An isoleucine near the N-terminus stood out in this site on a DUF3168 domain-containing protein from Symbiobacterium, with the starting nanobody's CDR1 and CDR2 gathered around it. All structures and binding outcomes here came from computation, and none was measured.

Target: MEIAVRAHLINDPAVQALVDTRIYPDVLPQGVVYPAIRYHRIDTPRVYTKGGYAGLSRPRLQIDCYATTYVAVRNLAAAVRAAMERYPGPAVCENEQDGYEETPDPPVYVRTLEFRIWHRE

Starting nanobody: QVQLQESGGGLVQAGGSLRLSCAASGSTDNIIFSGWYRQAPGKQRELVAAINRGGYAYYANSVKGRFTISRDNAANTVYLQMNSLKPEDTAVYYCNVLVLEGSNYSEDYWGQGTQVTVSS

Computed backbone of the complex, before any changes:
Amino acid sequence: MEIAVRAHLINDPAVQALVDTRIYPDVLPQGVVYPAIRYHRIDTPRVYTKGGYAGLSRPRLQIDCYATTYVAVRNLAAAVRAAMERYPGPAVCENEQDGYEETPDPPVYVRTLEFRIWHRE
Amino acid sequence: QVQLQESGGGLVQAGGSLRLSCAASGSTDNIIFSGWYRQAPGKQRELVAAINRGGYAYYANSVKGRFTISRDNAANTVYLQMNSLKPEDTAVYYCNVLVLEGSNYSEDYWGQGTQVTVSS
């Protein structure tokens, strides 16, 4: 699931124009260039039927957008949201958190999006 | 640190096949993502195929059904089998890996690029 989402975002023209390939699982590189994206899986509920496990899961993916200005992080988050609306999983945005300035170094704006994704195993 | 050596590019007629190889050397144990990108002049870079540590593969819609990514863990080599090639597949192809070093960071490593030219 994550590999397909990462590739989808990388290949989205609006997202690529903002972050190039700077989309990272779990942690950002030291000295990362902003804007950049981090993502991680929050959970992976499995879908069950009367006959047992259906081979389908509904992972929730957190996508963190980072930028050095408020306008830049807003634009990146909008591009990511629009790209994910086109994700063929499908994907549904379940939560959006406004950006804030708390990061290790240097201070940056962060906008966090959470998506529920349908994934066939 | 990781070094990548690409090979297998060249000139081929439409409908033909090529197999690209990306041999990794150095600290290869923590490669979590291996991918093939392509870029034609005046176009955006496109991730065409990728494979993660668990063996799950991704293909761009433009190549799905024609290209196959695979990995030989013993040789630390990732392959891209390209079948039914079209002139639109003409580009420089780049191998890329992500390495997770401990819990602290990811690093990108890129190959030099190999030209693929598909004549009509």

Residues are numbered sequentially along each chain, without an antibody numbering scheme. In the first baseline, binder F33, A50, N52 and Y58 surrounded that helical isoleucine, target I3. The framework lay against target A7, I10, N11, P13, Q16, D20 and T21. CDR3 reached target R6, the strand residue P25 and the loop beyond it.

## Variant 1: CDR2 and CDR3

With A57T+L98D+S106D+E107D, predicted binding was greatly weakened relative to the baseline. No reliable pose emerged. Binder L98 had rested against target R6 and P25, S106 had grazed the Y24 to P29 stretch, and positions 57 and 107 had made no steady contact. Placing carboxylates against partly nonpolar surface may have been costly, but no single mutation could be blamed.

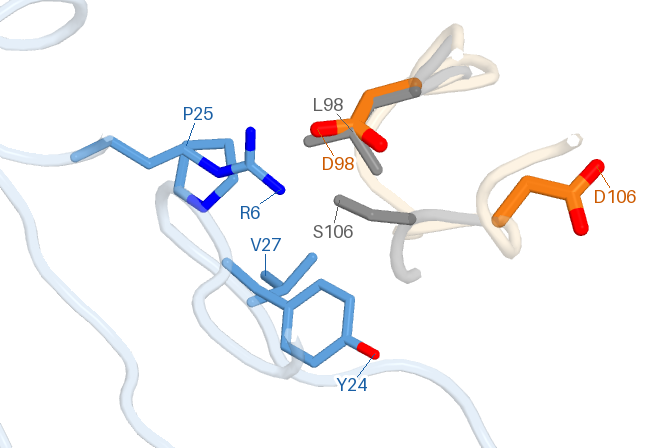
L98D and S106D, overlaid on the baseline pose near target R6, Y24, P25 and V27, with old side chains gray, new ones orange and target residues blue. The close-ups each come from a single predicted structure, whose polar contacts are dashed; some don't hold up in repeat predictions, and the text doesn't count them.

## Variant 2: all three CDRs

I32F+Y58R+L98R+S103E was expected to weaken the complex severely. The model could not place this binder with confidence. Binder I32 and S103 had been peripheral, whereas Y58 had covered target I3, A4 and A7, and L98 had met R6 and P25. Putting arginines at both packing positions was a plausible, though unisolated, cause.

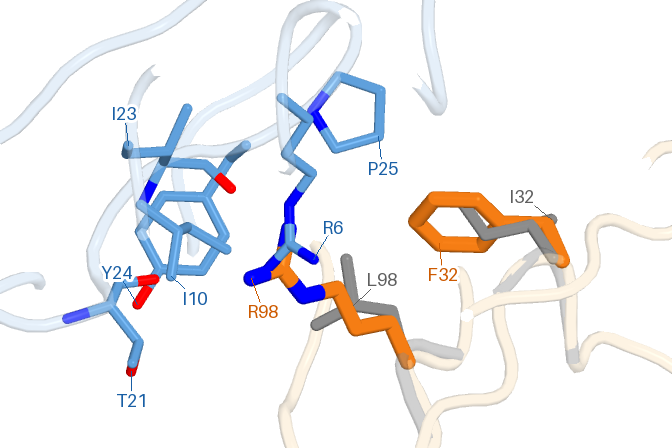
L98R and I32F, overlaid on the baseline pose near target R6, Y24 and P25.

## Variant 3: position 58

The sequence containing Y58W bound much more tightly in the prediction. The CDR2 tryptophan lay on target I3, A4 and A7, as tyrosine had, and its broader ring may have covered this nonpolar helix face more fully. Elsewhere, binder Y56 settled against target I3 and binder S106 gained a hydrogen bond to the target's V27 backbone, while binder Y105 left target P29. This variant became the baseline.

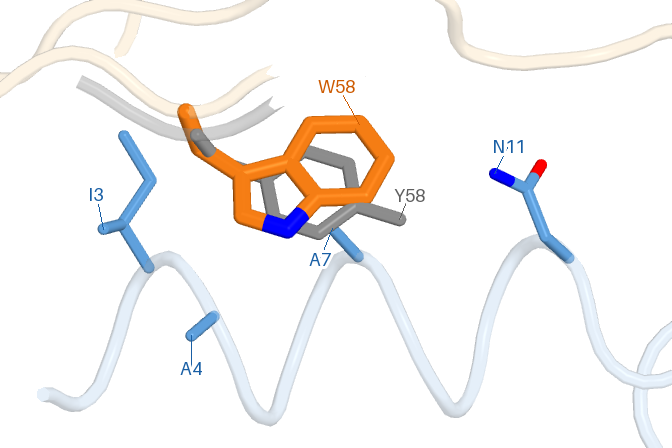
Y58W beside target I3, A4, A7 and N11.

## Variant 4: position 106

For S106M, the binding prediction fell far below the baseline. No dependable pose remained. Methionine could not replace the hydrogen bond between the CDR3 serine and the target's V27 backbone, and it may also have been too long for the space.

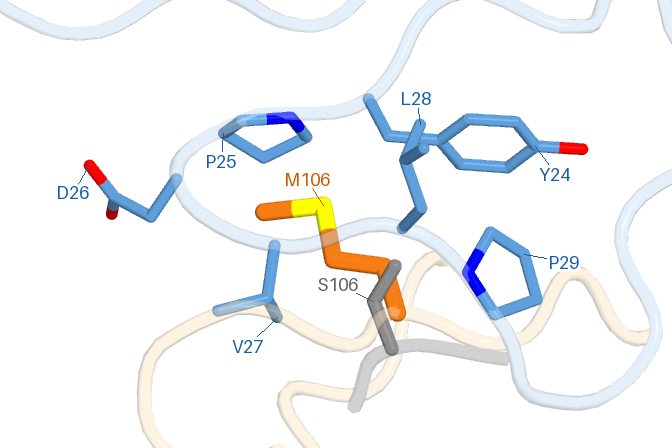
S106M, overlaid on the baseline pose along target Y24 to P29.

## Variant 5: all three CDRs

I32Y+F33Y+N52D+L98R was expected to leave the complex far weaker. Its placement was uncertain. Binder F33 had contacted target I3 and R6, and L98 had contacted R6, Y24 and P25, while I32 and N52 had only brushed the surface. Added polarity at the packing positions may have hurt, although the effects could not be separated.

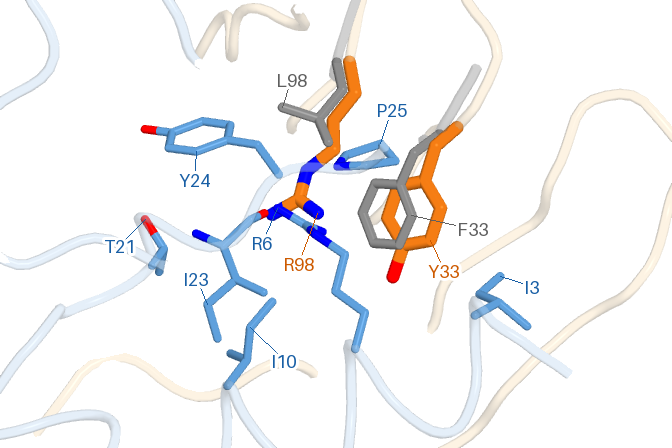
L98R and F33Y, overlaid on the baseline pose near target I3, R6, Y24 and P25.

## Variant 6: position 106

The sequence containing S106N was predicted to bind more tightly. Where serine had bonded to the target backbone at V27, asparagine bonded at both P25 and V27. An amide can donate and accept hydrogen bonds, which probably suited this exposed main chain. Binder F33 also reached target P25, and binder Y105 regained target P29 and hydrogen-bonded to Q30. S106N joined Y58W in the baseline.

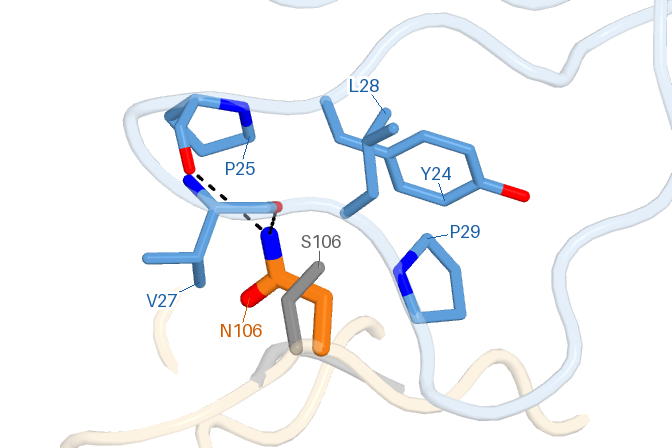
S106N beside target P25, V27 and neighboring residues.

## Variant 7: position 105

With Y105N, predicted binding was essentially unchanged from the baseline. The CDR3 tyrosine had leaned on target P29 and Q30 and hydrogen-bonded to Q30. Asparagine gave up P29 but stayed against Q30 and bonded to its backbone, suggesting that the ring was dispensable. The baseline kept Y105.

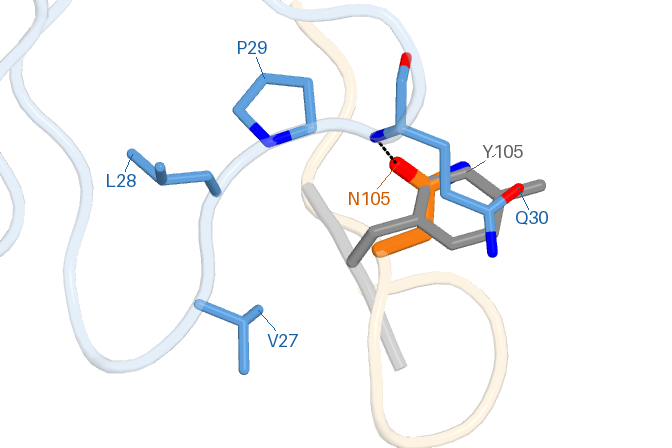
Y105N beside target P29 and Q30.

## Variant 8: position 33

F33V was expected to weaken the complex sharply. The model found no convincing pose. The CDR1 phenylalanine had spanned target I3 and P25, linking the helix to the strand, and the short, beta-branched valine probably lacked the reach to fill that space.

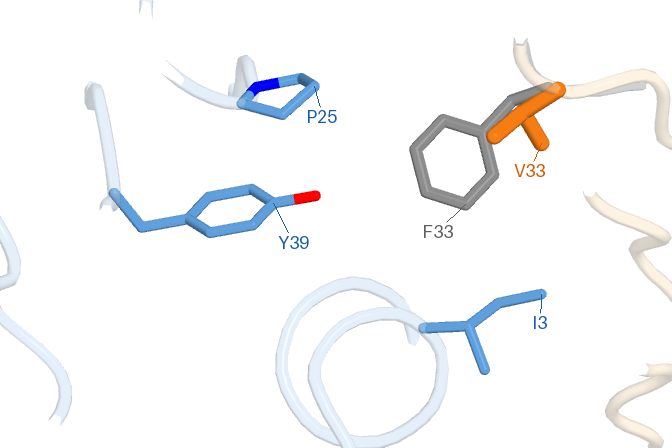
F33V, overlaid on the baseline pose near target I3, P25 and Y39.

## Variant 9: CDR2 and CDR3

The sequence containing Y56S+A57T+W58Y+L100R bound more tightly in the model. Binder L100 had scarcely reached target V27. Arginine lay against it, formed a salt bridge with target D26 and hydrogen-bonded to the P25 backbone, a natural match for an acidic loop with a nonpolar neighbor.

The restored binder Y58 kept target I3 and A7, lost A4 and hydrogen-bonded to N11. Binder S56 gave up the tyrosine's packing on target I3, and both it and T57 only skimmed that residue. Binder F33 traded target P25 for R6, and binder Y105 lost its bond to Q30. R100 offered the most obvious explanation for the gain, but it was never tested alone. The whole set entered the baseline, alongside N106.

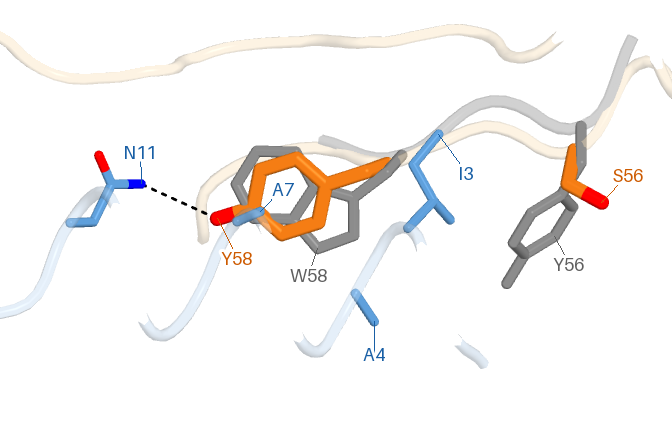
W58Y and Y56S beside target I3, A4, A7 and N11.

## Variant 10: CDR2 and CDR3

For S56T+L98F+Y105N+D108E, the prediction was weaker binding than the baseline. Binder T56 stayed marginal, F98 added target R6 to leucine's contacts with Y24 and P25, and N105 bonded to the Q30 backbone. Binder E108 kept the packing and hydrogen bond that D108 had by now made with target Y24.

Binder Y37 gained a bond to target R6 and binder N106 packed against V27, while binder Y58 lost its bond to N11. These contacts did not clearly explain the decline, and the mutations were dropped.

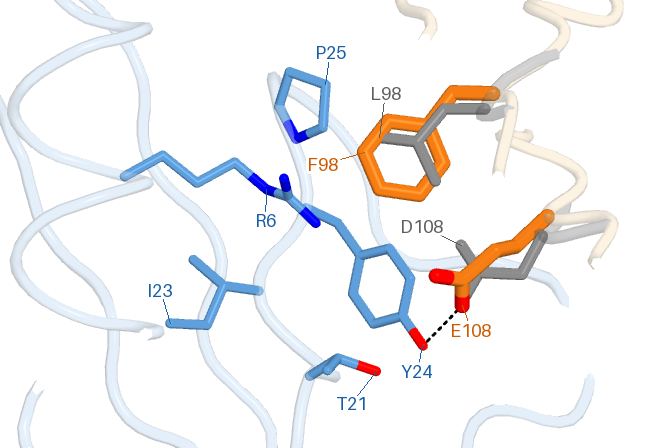
L98F and D108E beside target R6, Y24 and P25.

## Variant 11: position 33

F33L was expected to leave the complex about as strong as before. Leucine preserved the contacts with target I3 and R6. Binder R100 lost its bond to the target's P25 backbone, while binder Q44 gained one to the N11 backbone and binder Y58 reached A4. Set beside valine, this suggested that position 33 needed nonpolar reach more than aromaticity. F33 was retained.

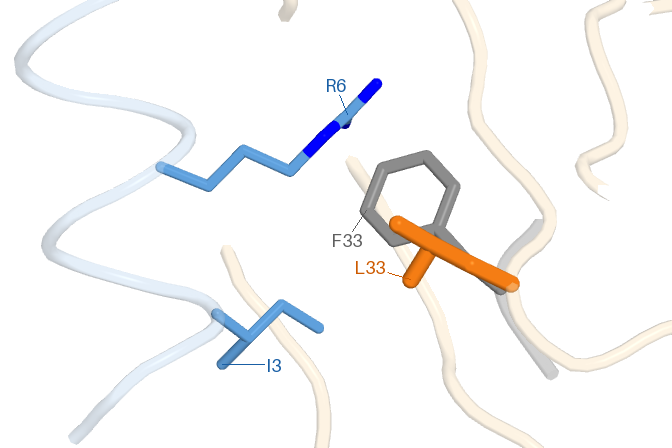
F33L beside target I3 and R6.

## Variant 12: position 98

The sequence containing L98R bound far more loosely in the prediction. The binder adopted a different pose, in which arginine left target Y24 and P25 for a salt bridge with D20 and backbone hydrogen bonds to Q16 and A17. The original pocket, close to target R6, probably could not accommodate a long cation. L98R alone could therefore have accounted for the losses in variants 2 and 5.

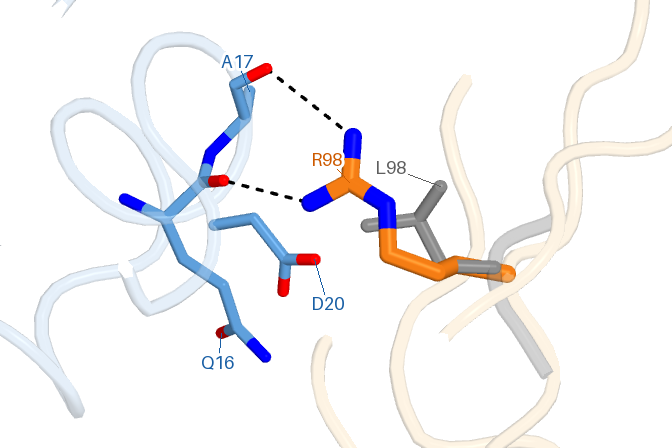
L98R near target Q16, A17 and D20, with the old binder overlaid on the new pose.

## Variant 13: position 98

With L98H, predicted binding weakened relative to the baseline. Histidine kept target Y24 and hydrogen-bonded to R6, but lost P25. The polar bond apparently did not make up for leucine's nonpolar fit against the proline, so L98 stayed.

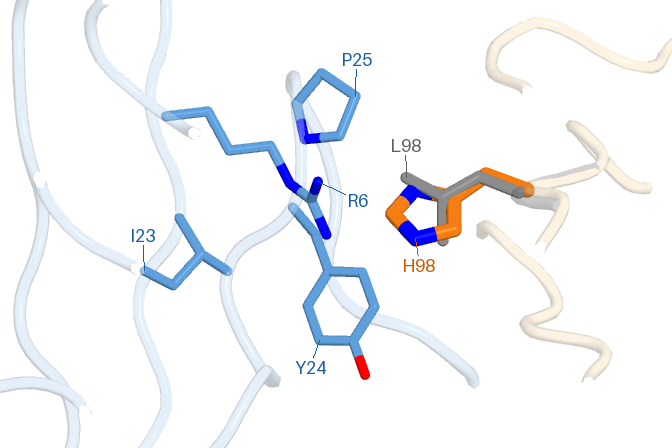
L98H beside target R6, Y24 and P25.

## Variant 14: CDR2 and CDR3

I51T+T57N+Y58H+Y105N was expected to make little difference to the complex. Binder positions 51 and 57 remained at the fringe of target I3. H58 lost tyrosine's bond to target N11 but covered I3, A4 and A7. Binder N105 again bonded to the target's Q30 backbone, and N106 gained packing on V27. A smaller ring at 58 seemed tolerable, at least in this combination, and the baseline was kept.

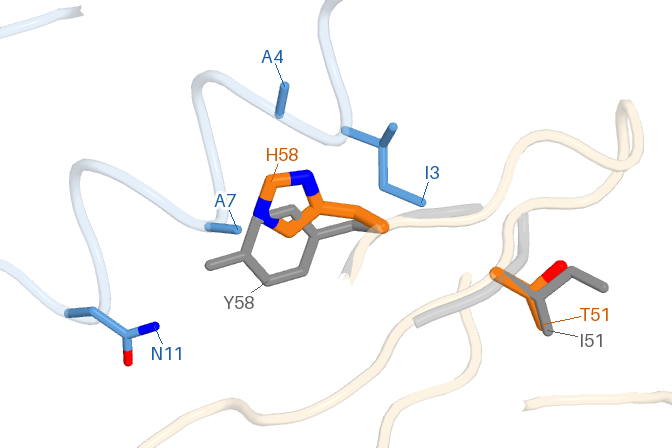
Y58H and I51T, shown with target I3, A4, A7 and N11.

## Variant 15: position 50

The sequence containing A50L was predicted to bind much more loosely. Like alanine, the CDR2 leucine touched target I3, but contacts were lost across the interface: binder Y37 with target I10, binder Y58 with N11, and binder D108 with Y24. The extra bulk probably wedged the surfaces apart, and A50 stayed.

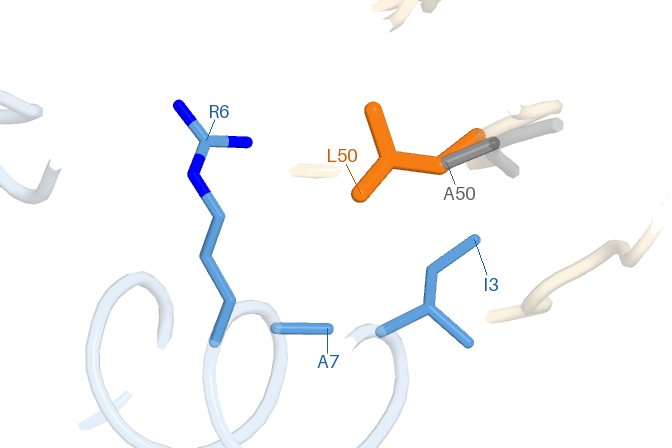
A50L beside target I3, R6 and A7.

## Variant 16: position 108

For D108L, predicted binding dropped far below the baseline. Leucine still lay against target Y24 but could not hydrogen-bond to it, and binder R100 lost its bond to the target's P25 backbone. Since leucine is close to aspartate in shape, the missing carboxylate was the likely cause.

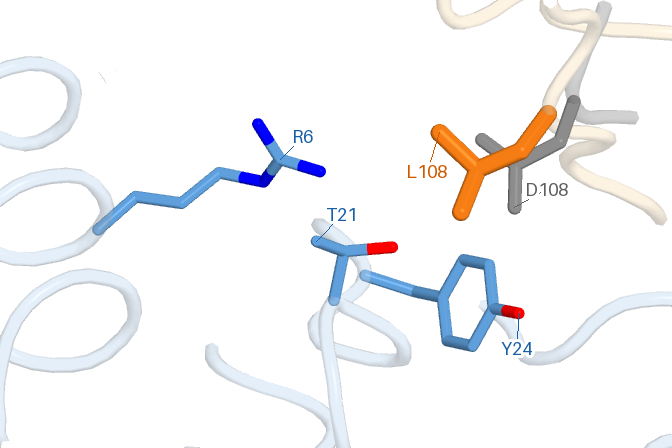
D108L beside target R6, T21 and Y24.

## Variant 17: position 58

Y58L was expected to weaken the complex. Leucine contacted target I3, A4 and A7 without the bond to N11, and binder L98 picked up target R6. Tryptophan and histidine had also lacked that bond, so losing a flat ring against the helix seemed the better explanation. Y58 was retained.

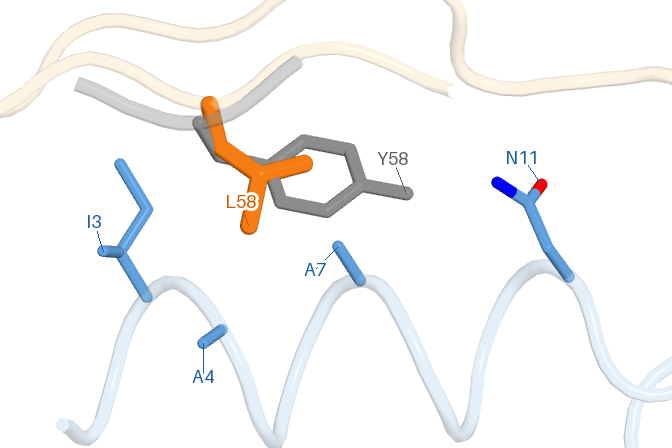
Y58L beside target I3, A4, A7 and N11.

## Variant 18: position 108

The sequence containing D108Y bound much more loosely in the model. Tyrosine lost aspartate's hold on target Y24 and found no steady partner. Binder Y37 also left target I10, and binder Y58 and R100 lost their bonds to target N11 and the P25 backbone. The ring was probably too large to take over the carboxylate's role, and D108 stayed.

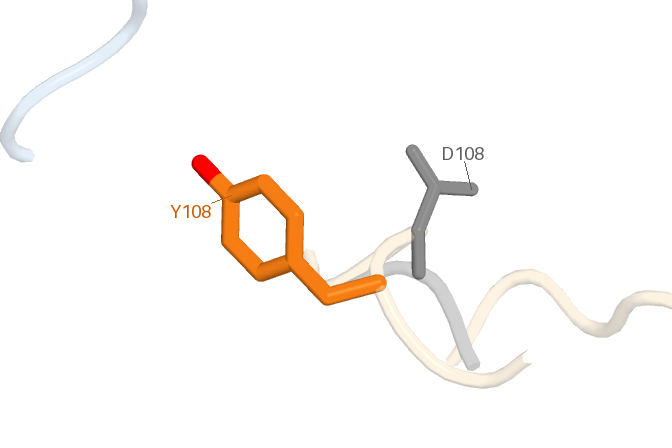
D108Y, with the old binder overlaid on the new pose and no target residue close enough to draw.

## What the target wants from a binder

The best design was variant 9, which differed from the start by Y56S+A57T+L100R+S106N. It had a confidently modelled interface and was predicted to bind far better than the starting nanobody.

Final nanobody: QVQLQESGGGLVQAGGSLRLSCAASGSTDNIIFSGWYRQAPGKQRELVAAINRGGSTYYANSVKGRFTISRDNAANTVYLQMNSLKPEDTAVYYCNVLVREGSNYNEDYWGQGTQVTVSS

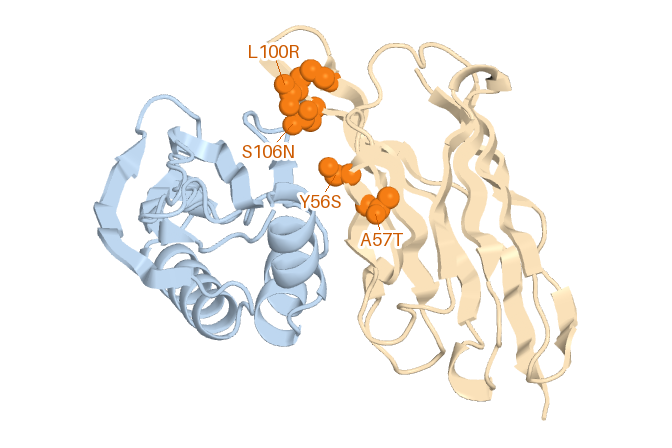
The whole final complex, with the target pale blue, the binder pale orange and side chains that differ from the start as orange spheres.

Around target I3, the predictions favored a closely fitted nonpolar surface: phenylalanine or leucine at binder 33, a small alanine at 50 and an aromatic ring at 58. Tryptophan outperformed tyrosine there when changed alone, but was not tried with R100 or the other mutations of variant 9. Binder framework residues Y37, Q44, R45, L47 and W110, including the R45 salt bridge to target D20, were never varied.

Along target Y24 to V27, the predictions favored leucine at binder 98, with polar side chains nearby. These were asparagine at 106 for the target backbone, aspartate at 108 for target Y24 and, less certainly, arginine at 100 for target D26. Binder position 105 accepted tyrosine or asparagine.

The predictions argued against valine at binder 33, added bulk at 50, leucine at 58, arginine or histidine at 98, methionine at 106, and leucine or tyrosine at 108. They favored preserving close packing on the helix and strand, with polar groups placed where the target already offered them a partner.